Antibody mutations against an IS630 transposase-related protein

The target was an IS630 transposase-related protein from [Leptolyngbya] sp. PCC 7376, or possibly one domain of it. The site considered here was a short loop and the helices around it, and the binder was an antibody Fv.

Target sequence: MTGEEESSILPKAYSLDLRQKIVDAYERGGVSQSSLARQFGVAKSFVQKLLDQKRLTGSIAPKKRANKHLPN

Starting design: VH: QVQLVQSGAEVKKPGSSVKVSCKAFGGSISNYVLSWVRQAPGQGLEWMGRINPRYGTTNYAQKFQGRVTLIADKSTNTAYMELSSLRSEDTAVYYCAGADIRGRSLNFGIWGQGTMVTVSS VL: DIQMTQSPSSLSASVGDRVTITCRASQGIDDDLAWYQQKPEKAPKSLIYAASSLQSGVPSRFSGSGSGTDFTLTISSLQPEDFATYYCQQYDSDPPTFGGGTKVEIK

The two are predicted to dock like this:
Amino acid sequence: MTGEEESSILPKAYSLDLRQKIVDAYERGGVSQSSLARQFGVAKSFVQKLLDQKRLTGSIAPKKRANKHLPN
Amino acid sequence: QVQLVQSGAEVKKPGSSVKVSCKAFGGSISNYVLSWVRQAPGQGLEWMGRINPRYGTTNYAQKFQGRVTLIADKSTNTAYMELSSLRSEDTAVYYCAGADIRGRSLNFGIWGQGTMVTVSS
Amino acid sequence: DIQMTQSPSSLSASVGDRVTITCRASQGIDDDLAWYQQKPEKAPKSLIYAASSLQSGVPSRFSGSGSGTDFTLTISSLQPEDFATYYCQQYDSDPPTFGGGTKVEIK
């Protein structure tokens, strides 16, 4: 259903293996984020957020979904 | 922040080879995909190929396949472009340009100052 | 190869004018388009990446727009230091390719 894809930084919990393959392909160069999205069948926004996560935190691991655990 | 500094101008005879260097200062060449782009006098920009020093991978424009060789030496933080079998049509300014692989896009964010290569009889 | 058609090839304008340069890709390139400025006898300088993102240190009078095949570089108020040739470049697909350039002359 179309309503589930929009709401979070990484709306699907894609595997670590897929994430690593996307990051490795980007870091080799010569492919755009748009091309990687097409190649791997994911949204461009997912590729962008994954690469931002790697750059800012050093991690590519899936994050917990927003509002899954409300602390108060 | 990162600077690319290229070797000096060269005058070459047809049939010879040229090797242009591109040394990085203020950062590692391993953080970039380094492309070579040339510009004939009064003409536009032409991509020749690229090297990723981190992985040692190269990609060449079909026009230059077999004549161009790109090398990266991480220990000296220097990339090289060698073009063989020179012709008068190869007279151009040759630029190295870097795309930061850690960044948000693969645009050429940093450029060397250019190296004039003149091929004449 | 993706061909990049840039227009006009040259233009003359006065200081303070709004200048628009267009770039058309022969196939869709999403937003994987950059604009460069090149002054005589100097290396190109990155202005815009991802079609509309301003490179750090570039004056806000420069802006880019478009996606897919049609792209525009706008200089909102031309300054004397903007005399240069401007190039678009796609980086969606190999080989990366450049437009033919637009020479901007200040009257």

The target's loop ran through Gly29, Gly30, Val31 and Ser32. Tyr26, Glu27 and Arg28 lay in the helix before it, and the helical surface beyond included Ser34, Ser35, Arg38, Lys44, Gln48, Asp52 and Arg55. Target residues carry no prefix, while H: and L: mark the antibody's heavy and light chains, each numbered sequentially rather than by an antibody scheme. Every variant was compared with its parent, the best design up to that point. All structures and binding effects were computed predictions, not experimental findings.

The first variant combined H:Arg50Thr in CDR-H2 with H:Arg104Trp in CDR-H3. The starting design could not be placed reliably on the target, so neither arginine had known contacts. Introducing the pair gave a decline in predicted binding. The variant's position was also uncertain, leaving no structural explanation.

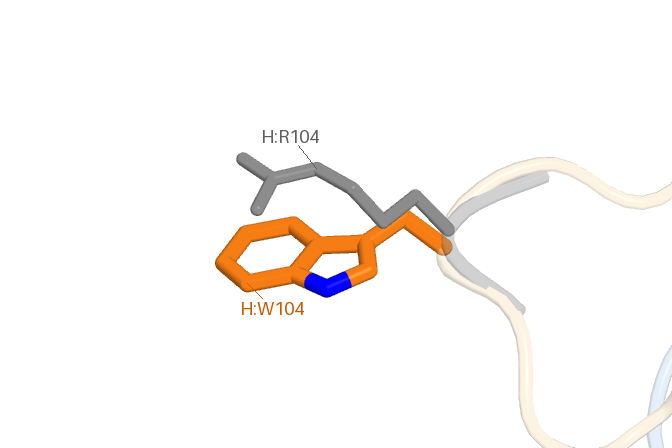
H:Arg104Trp, with the old binder laid onto the new pose, the old side chain gray and the new one orange; target residues, blue in close-ups, are too distant to be drawn. Throughout, dashed lines are the polar contacts of just the one model drawn; the description keeps to bonds found in a majority of the models.

H:Arg50Leu and H:Tyr55Val put aliphatic side chains at two CDR-H2 positions whose partners were unknown. In this variant, the modelled bond with the target was weaker than in the parent. No dependable pose emerged to show why.

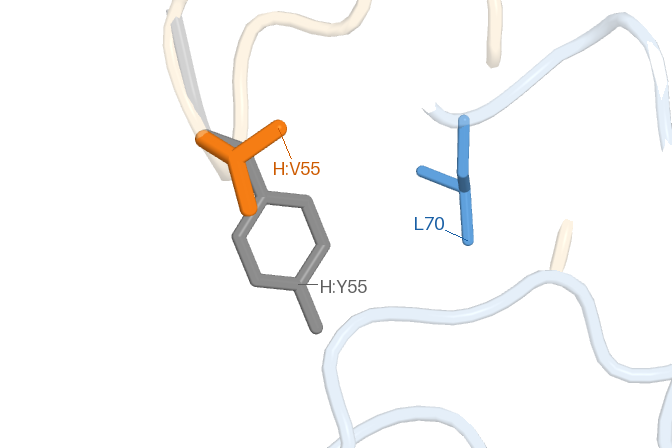
H:Tyr55Val and target Leu70, with the old binder laid onto the new pose.

H:Tyr55Asn came with H:Arg102Lys in CDR-H3, again replacing residues without assignable contacts. Predicted binding went down. The complex remained unresolved, and neither mutation could be singled out.

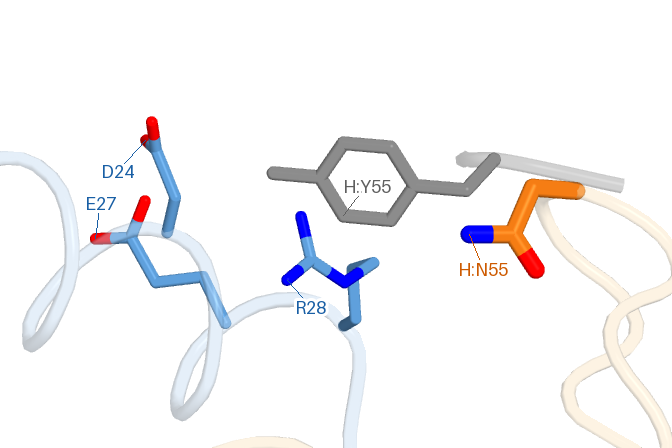
H:Tyr55Asn with target Asp24, Glu27 and Arg28.

L:Tyr91Lys exchanged a CDR-L3 ring of unknown role for a flexible, positive side chain. When the binder carried it, its expected affinity fell. The lysine could not be located against the target either, so the cause stayed open.

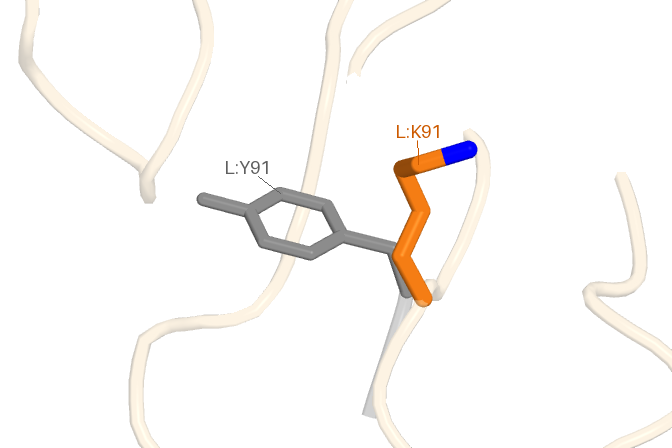
L:Tyr91Lys, with no target residue near enough to be drawn.

H:Val33Asp in CDR-H1 and H:Gly103Ser in CDR-H3 added polar groups where no contacts had been established. With these mutations, predicted binding held roughly steady, and the parent was retained. Contacts could now be read, however: H:Asp33 lay against Gly29, and H:Ser103 made a backbone hydrogen bond with Tyr26. A better-defined pose did not in itself mean stronger predicted binding.

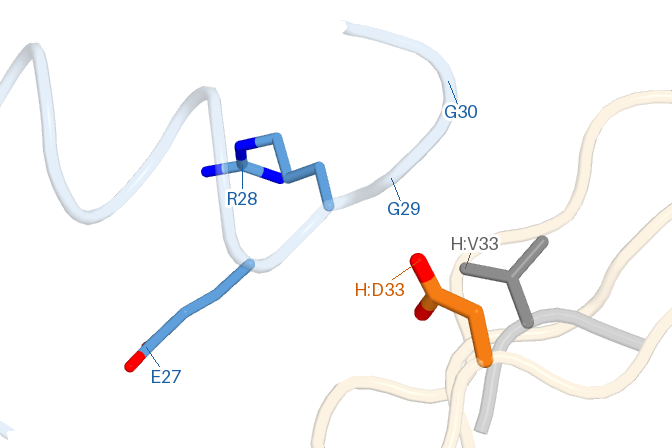
H:Val33Asp with target Glu27, Arg28, Gly29 and Gly30.

H:Tyr55Pro changed only the CDR-H2 tyrosine, whose partners were still unknown. Introducing proline brought a decline in computed binding, with no trustworthy pose. Proline constrains a backbone, but the valine and asparagine variants had also lost ground, so removal of the tyrosine may have been the common cost.

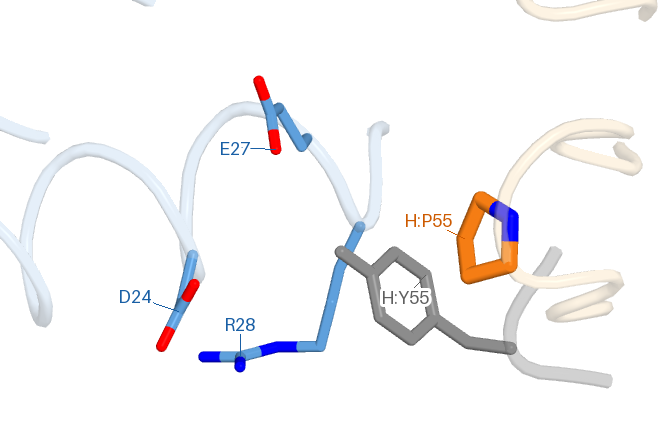
H:Tyr55Pro with target Asp24, Glu27 and Arg28.

H:Leu106Met replaced a branched CDR-H3 side chain, also without known contacts, with a longer, unbranched one. In this variant, the predicted bond with the target was stronger than in the parent. H:Met106 rested against Tyr26. Methionine is flexible and its sulfur interacts favorably with aromatic rings, which may have helped it fit there. This design became the parent.

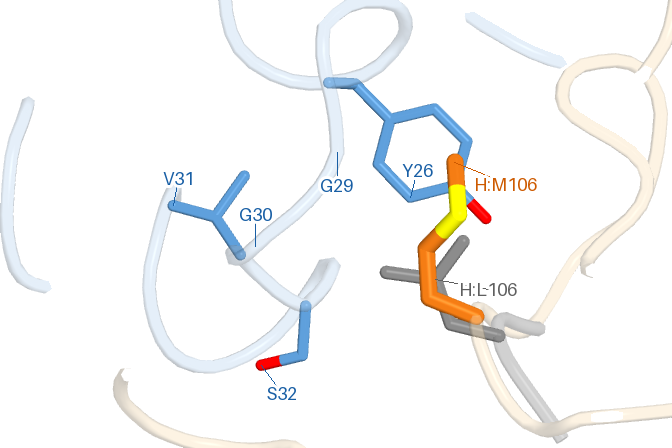
H:Leu106Met with target Tyr26, Gly29, Gly30, Val31 and Ser32.

The next variant combined H:Arg50Tyr, H:Asn52Arg and H:Thr57Leu in CDR-H2 with L:Asp94Asn in CDR-L3. In the parent, H:Asn52 hydrogen-bonded to the backbone of Glu27 and Arg28 and lay against Arg28. The others made only glancing contact: H:Arg50 with Arg28, Gly29 and Gly30, H:Thr57 with Arg28, and L:Asp94 with Gly30. Predicted binding went up sharply, and all four mutations were carried forward.

H:Tyr50 now covered Gly29 and Gly30 and hydrogen-bonded to the backbone of Arg28 and Gly29. Glycines leave the main chain accessible, which probably suited a flat ring tipped with a hydroxyl. H:Arg52 formed a salt bridge with Glu27 while still bonding to its backbone and touching Arg28. H:Leu57 also packed against Arg28, whereas L:Asn94 only grazed Gly30.

Elsewhere, H:Ile101 met Tyr26, and hydrogen bonds joined H:Arg104 to Gln48 and L:Asp30 to Ser34. H:Ser105 lost a backbone hydrogen bond with Tyr26. H:Arg54 gave up its own salt bridge with Glu27 but escaped the like charge of target Lys54. With so much changing together, no single mutation could take the credit.

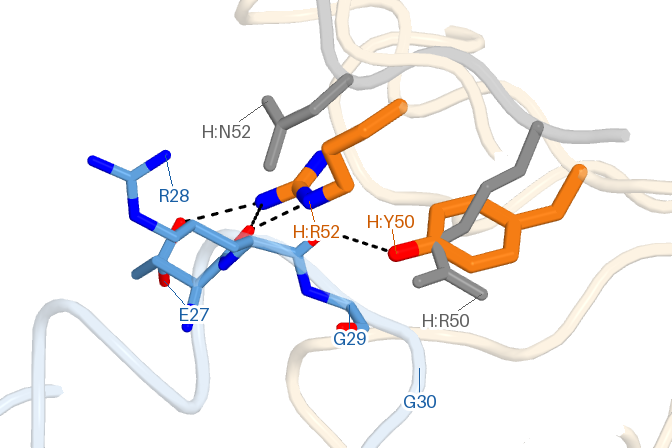
H:Asn52Arg and H:Arg50Tyr with target Glu27, Arg28, Gly29 and Gly30.

H:Ser105Thr in CDR-H3 was paired with L:Asp92Tyr in CDR-L3. The serine had no consistent contact, while the aspartate made backbone hydrogen bonds with Ser32 and Ser35 and a salt bridge with Arg38. When the binder carried both mutations, its predicted affinity rose, and this design became the parent.

L:Tyr92 kept those backbone bonds, added one between its main chain and that of Ser32, and lay across Ser34 and Ser35. A hydrogen bond to Arg38 replaced the salt bridge. L:Asn94 gained a main-chain hydrogen bond with Gly30, although H:Arg104 lost its hydrogen bond to Gln48, and L:Asp30 lost its hydrogen bond to Ser34 and its salt bridge with Lys44. Since H:Thr105 still had no regular partner, the tyrosine's broader fit seemed the likelier cause, but it was not tested alone.

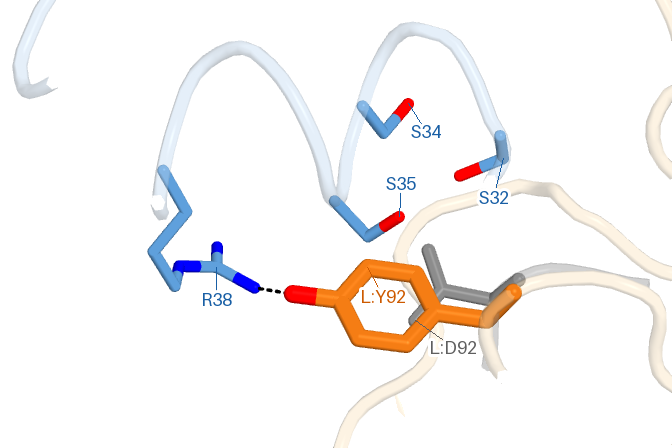
L:Asp92Tyr with target Ser32, Ser34, Ser35 and Arg38.

L:Asp31Asn removed the charge from a CDR-L1 residue that formed a salt bridge with Lys44. With this mutation, modelled binding held about steady, and the parent stayed. The asparagine hydrogen-bonded to Lys44, while neighboring L:Asp30 regained its salt bridge with that lysine and its hydrogen bond to Ser34. One aspartate apparently compensated for the other.

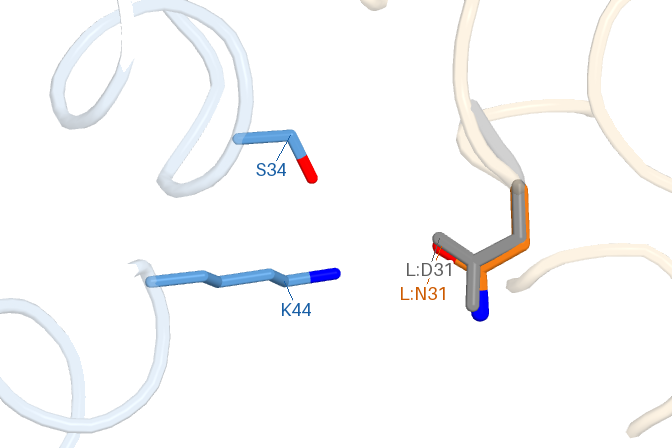
L:Asp31Asn with target Ser34 and Lys44.

H:Tyr50Asn, H:Ile101Val, L:Asp30Tyr and L:Tyr92Glu were tried together. In the parent, H:Tyr50 covered the target's glycines, H:Ile101 touched Tyr26, L:Asp30 met Ser34 and paired with Arg38, and L:Tyr92 engaged the serines and Arg38. Introducing the set produced a steep decline in predicted binding.

H:Asn50 only brushed Gly30, and H:Val101 scarcely reached Tyr26. L:Tyr30 still touched Ser34 but had no salt bridge. L:Glu92 formed one with Arg38 and kept a backbone bond with Ser32, yet lost the packing on Ser34 and Ser35. H:Val33 gained contact with Gly29, while Arg55 lost its packing with H:Arg102 and had the like charge of H:Arg104 nearby. The loss of close fit at several places probably outweighed the new contacts.

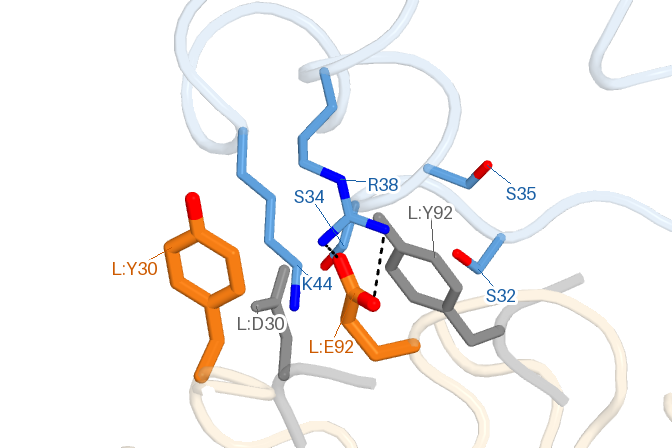
L:Tyr92Glu and L:Asp30Tyr with target Ser32, Ser34, Ser35, Arg38 and Lys44.

H:Arg52Asn restored the starting residue, alongside L:Tyr91His. The arginine had held Glu27 by both charge and backbone, while the tyrosine had only skimmed Ser32. In this variant, the computed bond with the target was far weaker than in the parent. H:Asn52 bonded to the backbone of Glu27 and Arg28 but offered no salt bridge, and L:His91 hardly touched Val31 and Ser32. L:Asp32 gained packing against Ser32, but H:Ile101 and H:Arg102 lost theirs against Tyr26 and Arg55, respectively. The missing charge pair was a plausible cause, though the histidine could have contributed.

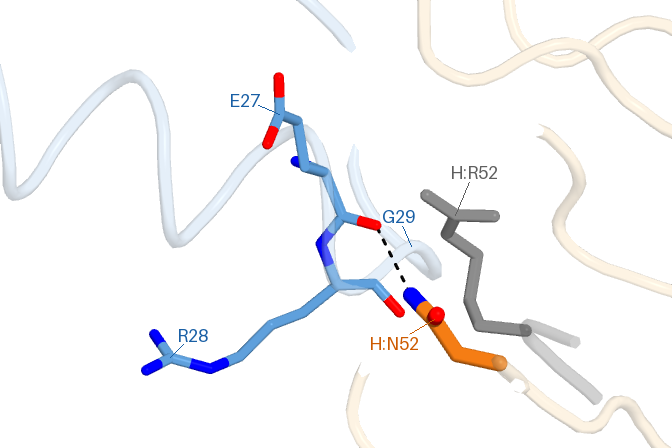
H:Arg52Asn with target Glu27, Arg28 and Gly29.

Another variant combined H:Tyr50Ser, H:Tyr55Phe, H:Arg104Tyr and L:Asp30Asn. These removed, in order, the ring over the glycines, the hydroxyl of a tyrosine hydrogen-bonded to Glu27, an arginine that touched Gln48 and paired with Asp52, and the charge facing Arg38. Predicted binding went down sharply. The antibody could no longer be placed reliably, so the cost could not be divided among the mutations.

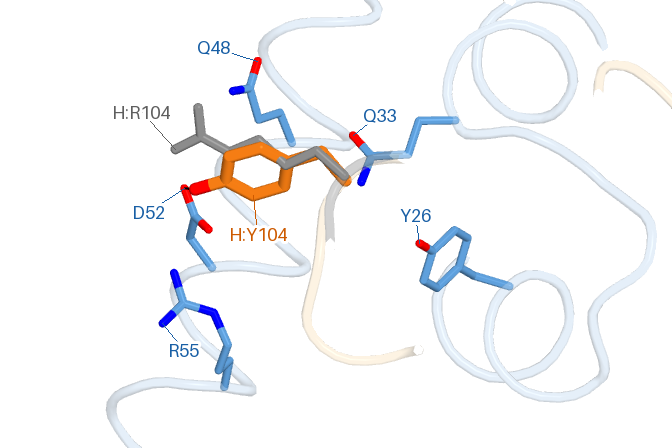
H:Arg104Tyr with target Tyr26, Gln33, Gln48, Asp52 and Arg55.

H:Arg52Thr changed only the arginine that paired with Glu27 and lay against Arg28. When the binder carried threonine there, its expected affinity fell steeply. H:Thr52 merely hydrogen-bonded to the backbone of Arg28. L:Asp32 again gained packing against Ser32, H:Ile101 and H:Arg102 again lost theirs, and H:Arg104 came near the positive Arg55. This isolated the importance of H:Arg52 and suggested that its hold on Glu27 also helped to seat CDR-H3.

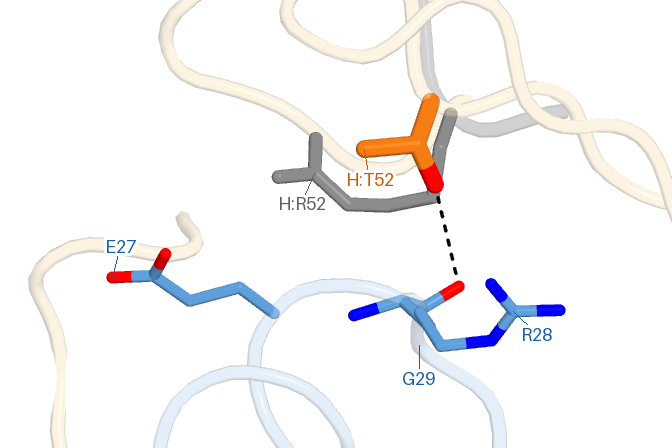
H:Arg52Thr with target Glu27, Arg28 and Gly29.

H:Tyr50Thr, H:Arg52Glu, H:Tyr55Val and L:Asn94Tyr altered residues that together contacted the stretch from Glu27 to Gly30. With these mutations, predicted binding weakened greatly, and no reliable pose remained. A glutamate facing Glu27 might have been repelled, and two heavy-chain rings were gone, but there were no contacts to confirm either explanation.

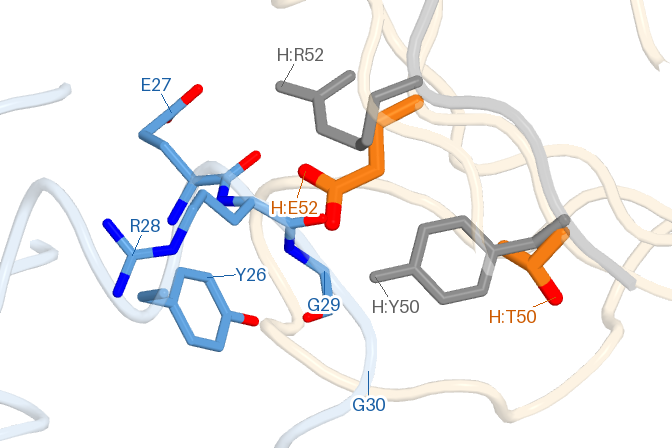
H:Arg52Glu and H:Tyr50Thr, laid onto the parent's pose, with target Tyr26 through Gly30.

H:Arg52Leu put a nonpolar side chain in place of the arginine that bonded with Glu27 and touched Arg28. Introducing it gave a large decline in modelled binding and left the antibody's position uncertain. Leucine, like asparagine, threonine and glutamate, lacks arginine's reach and positive charge, the likeliest requirements at this position.

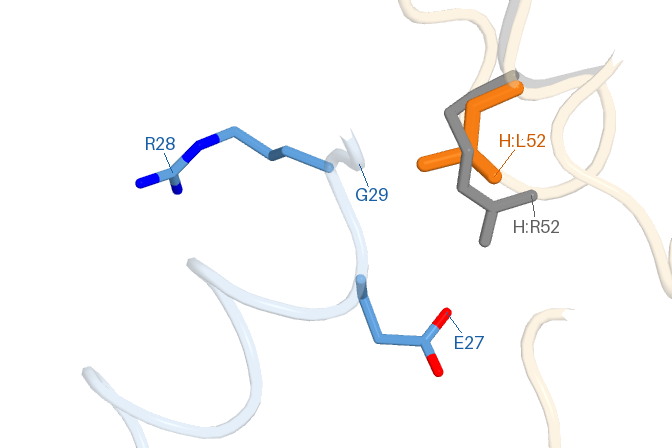
H:Arg52Leu, laid onto the parent's pose, with target Glu27, Arg28 and Gly29.

The best design overall carried H:Arg50Tyr, H:Asn52Arg, H:Thr57Leu, H:Ser105Thr, H:Leu106Met, L:Asp92Tyr and L:Asp94Asn. It was predicted to bind far better than the starting design, and its interface was modelled with confidence.

Final design: VH: QVQLVQSGAEVKKPGSSVKVSCKAFGGSISNYVLSWVRQAPGQGLEWMGYIRPRYGLTNYAQKFQGRVTLIADKSTNTAYMELSSLRSEDTAVYYCAGADIRGRTMNFGIWGQGTMVTVSS VL: DIQMTQSPSSLSASVGDRVTITCRASQGIDDDLAWYQQKPEKAPKSLIYAASSLQSGVPSRFSGSGSGTDFTLTISSLQPEDFATYYCQQYYSNPPTFGGGTKVEIK

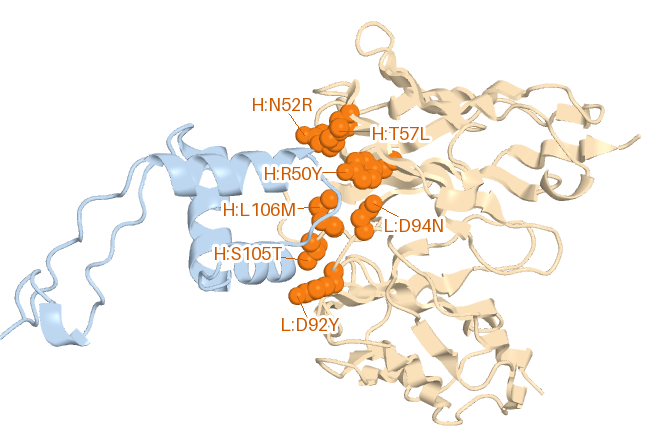
The whole final complex, with the target pale blue, the binder pale orange and side chains that differ from the start shown as orange spheres.

The predictions favored a binder that gripped the target's short loop and the helix ends on both sides. The clearest preference was for a long, positive side chain facing Glu27, supplied by H:Arg52 and flanked by H:Tyr55 on Glu27 and H:Leu57 on Arg28. A flexible, nonpolar H:Met106 against Tyr26 was also supported by a single mutation, and H:Ile101 shared that ring. The favored designs laid H:Tyr50 over Gly29 and Gly30 and L:Tyr92 over Ser34 and Ser35, with L:Asn94 bonding to the loop's backbone, although the evidence for these came only from combined mutations.

Around this core, the models paired opposite charges: H:Arg104 with Asp52, L:Asp30 with Arg38, and L:Asp31 with Lys44, where asparagine was tolerated. The predictions argued against shorter neutral or acidic replacements for H:Arg52 and, less directly, against trading the interface tyrosines for smaller residues or bringing positive charge close to Arg55.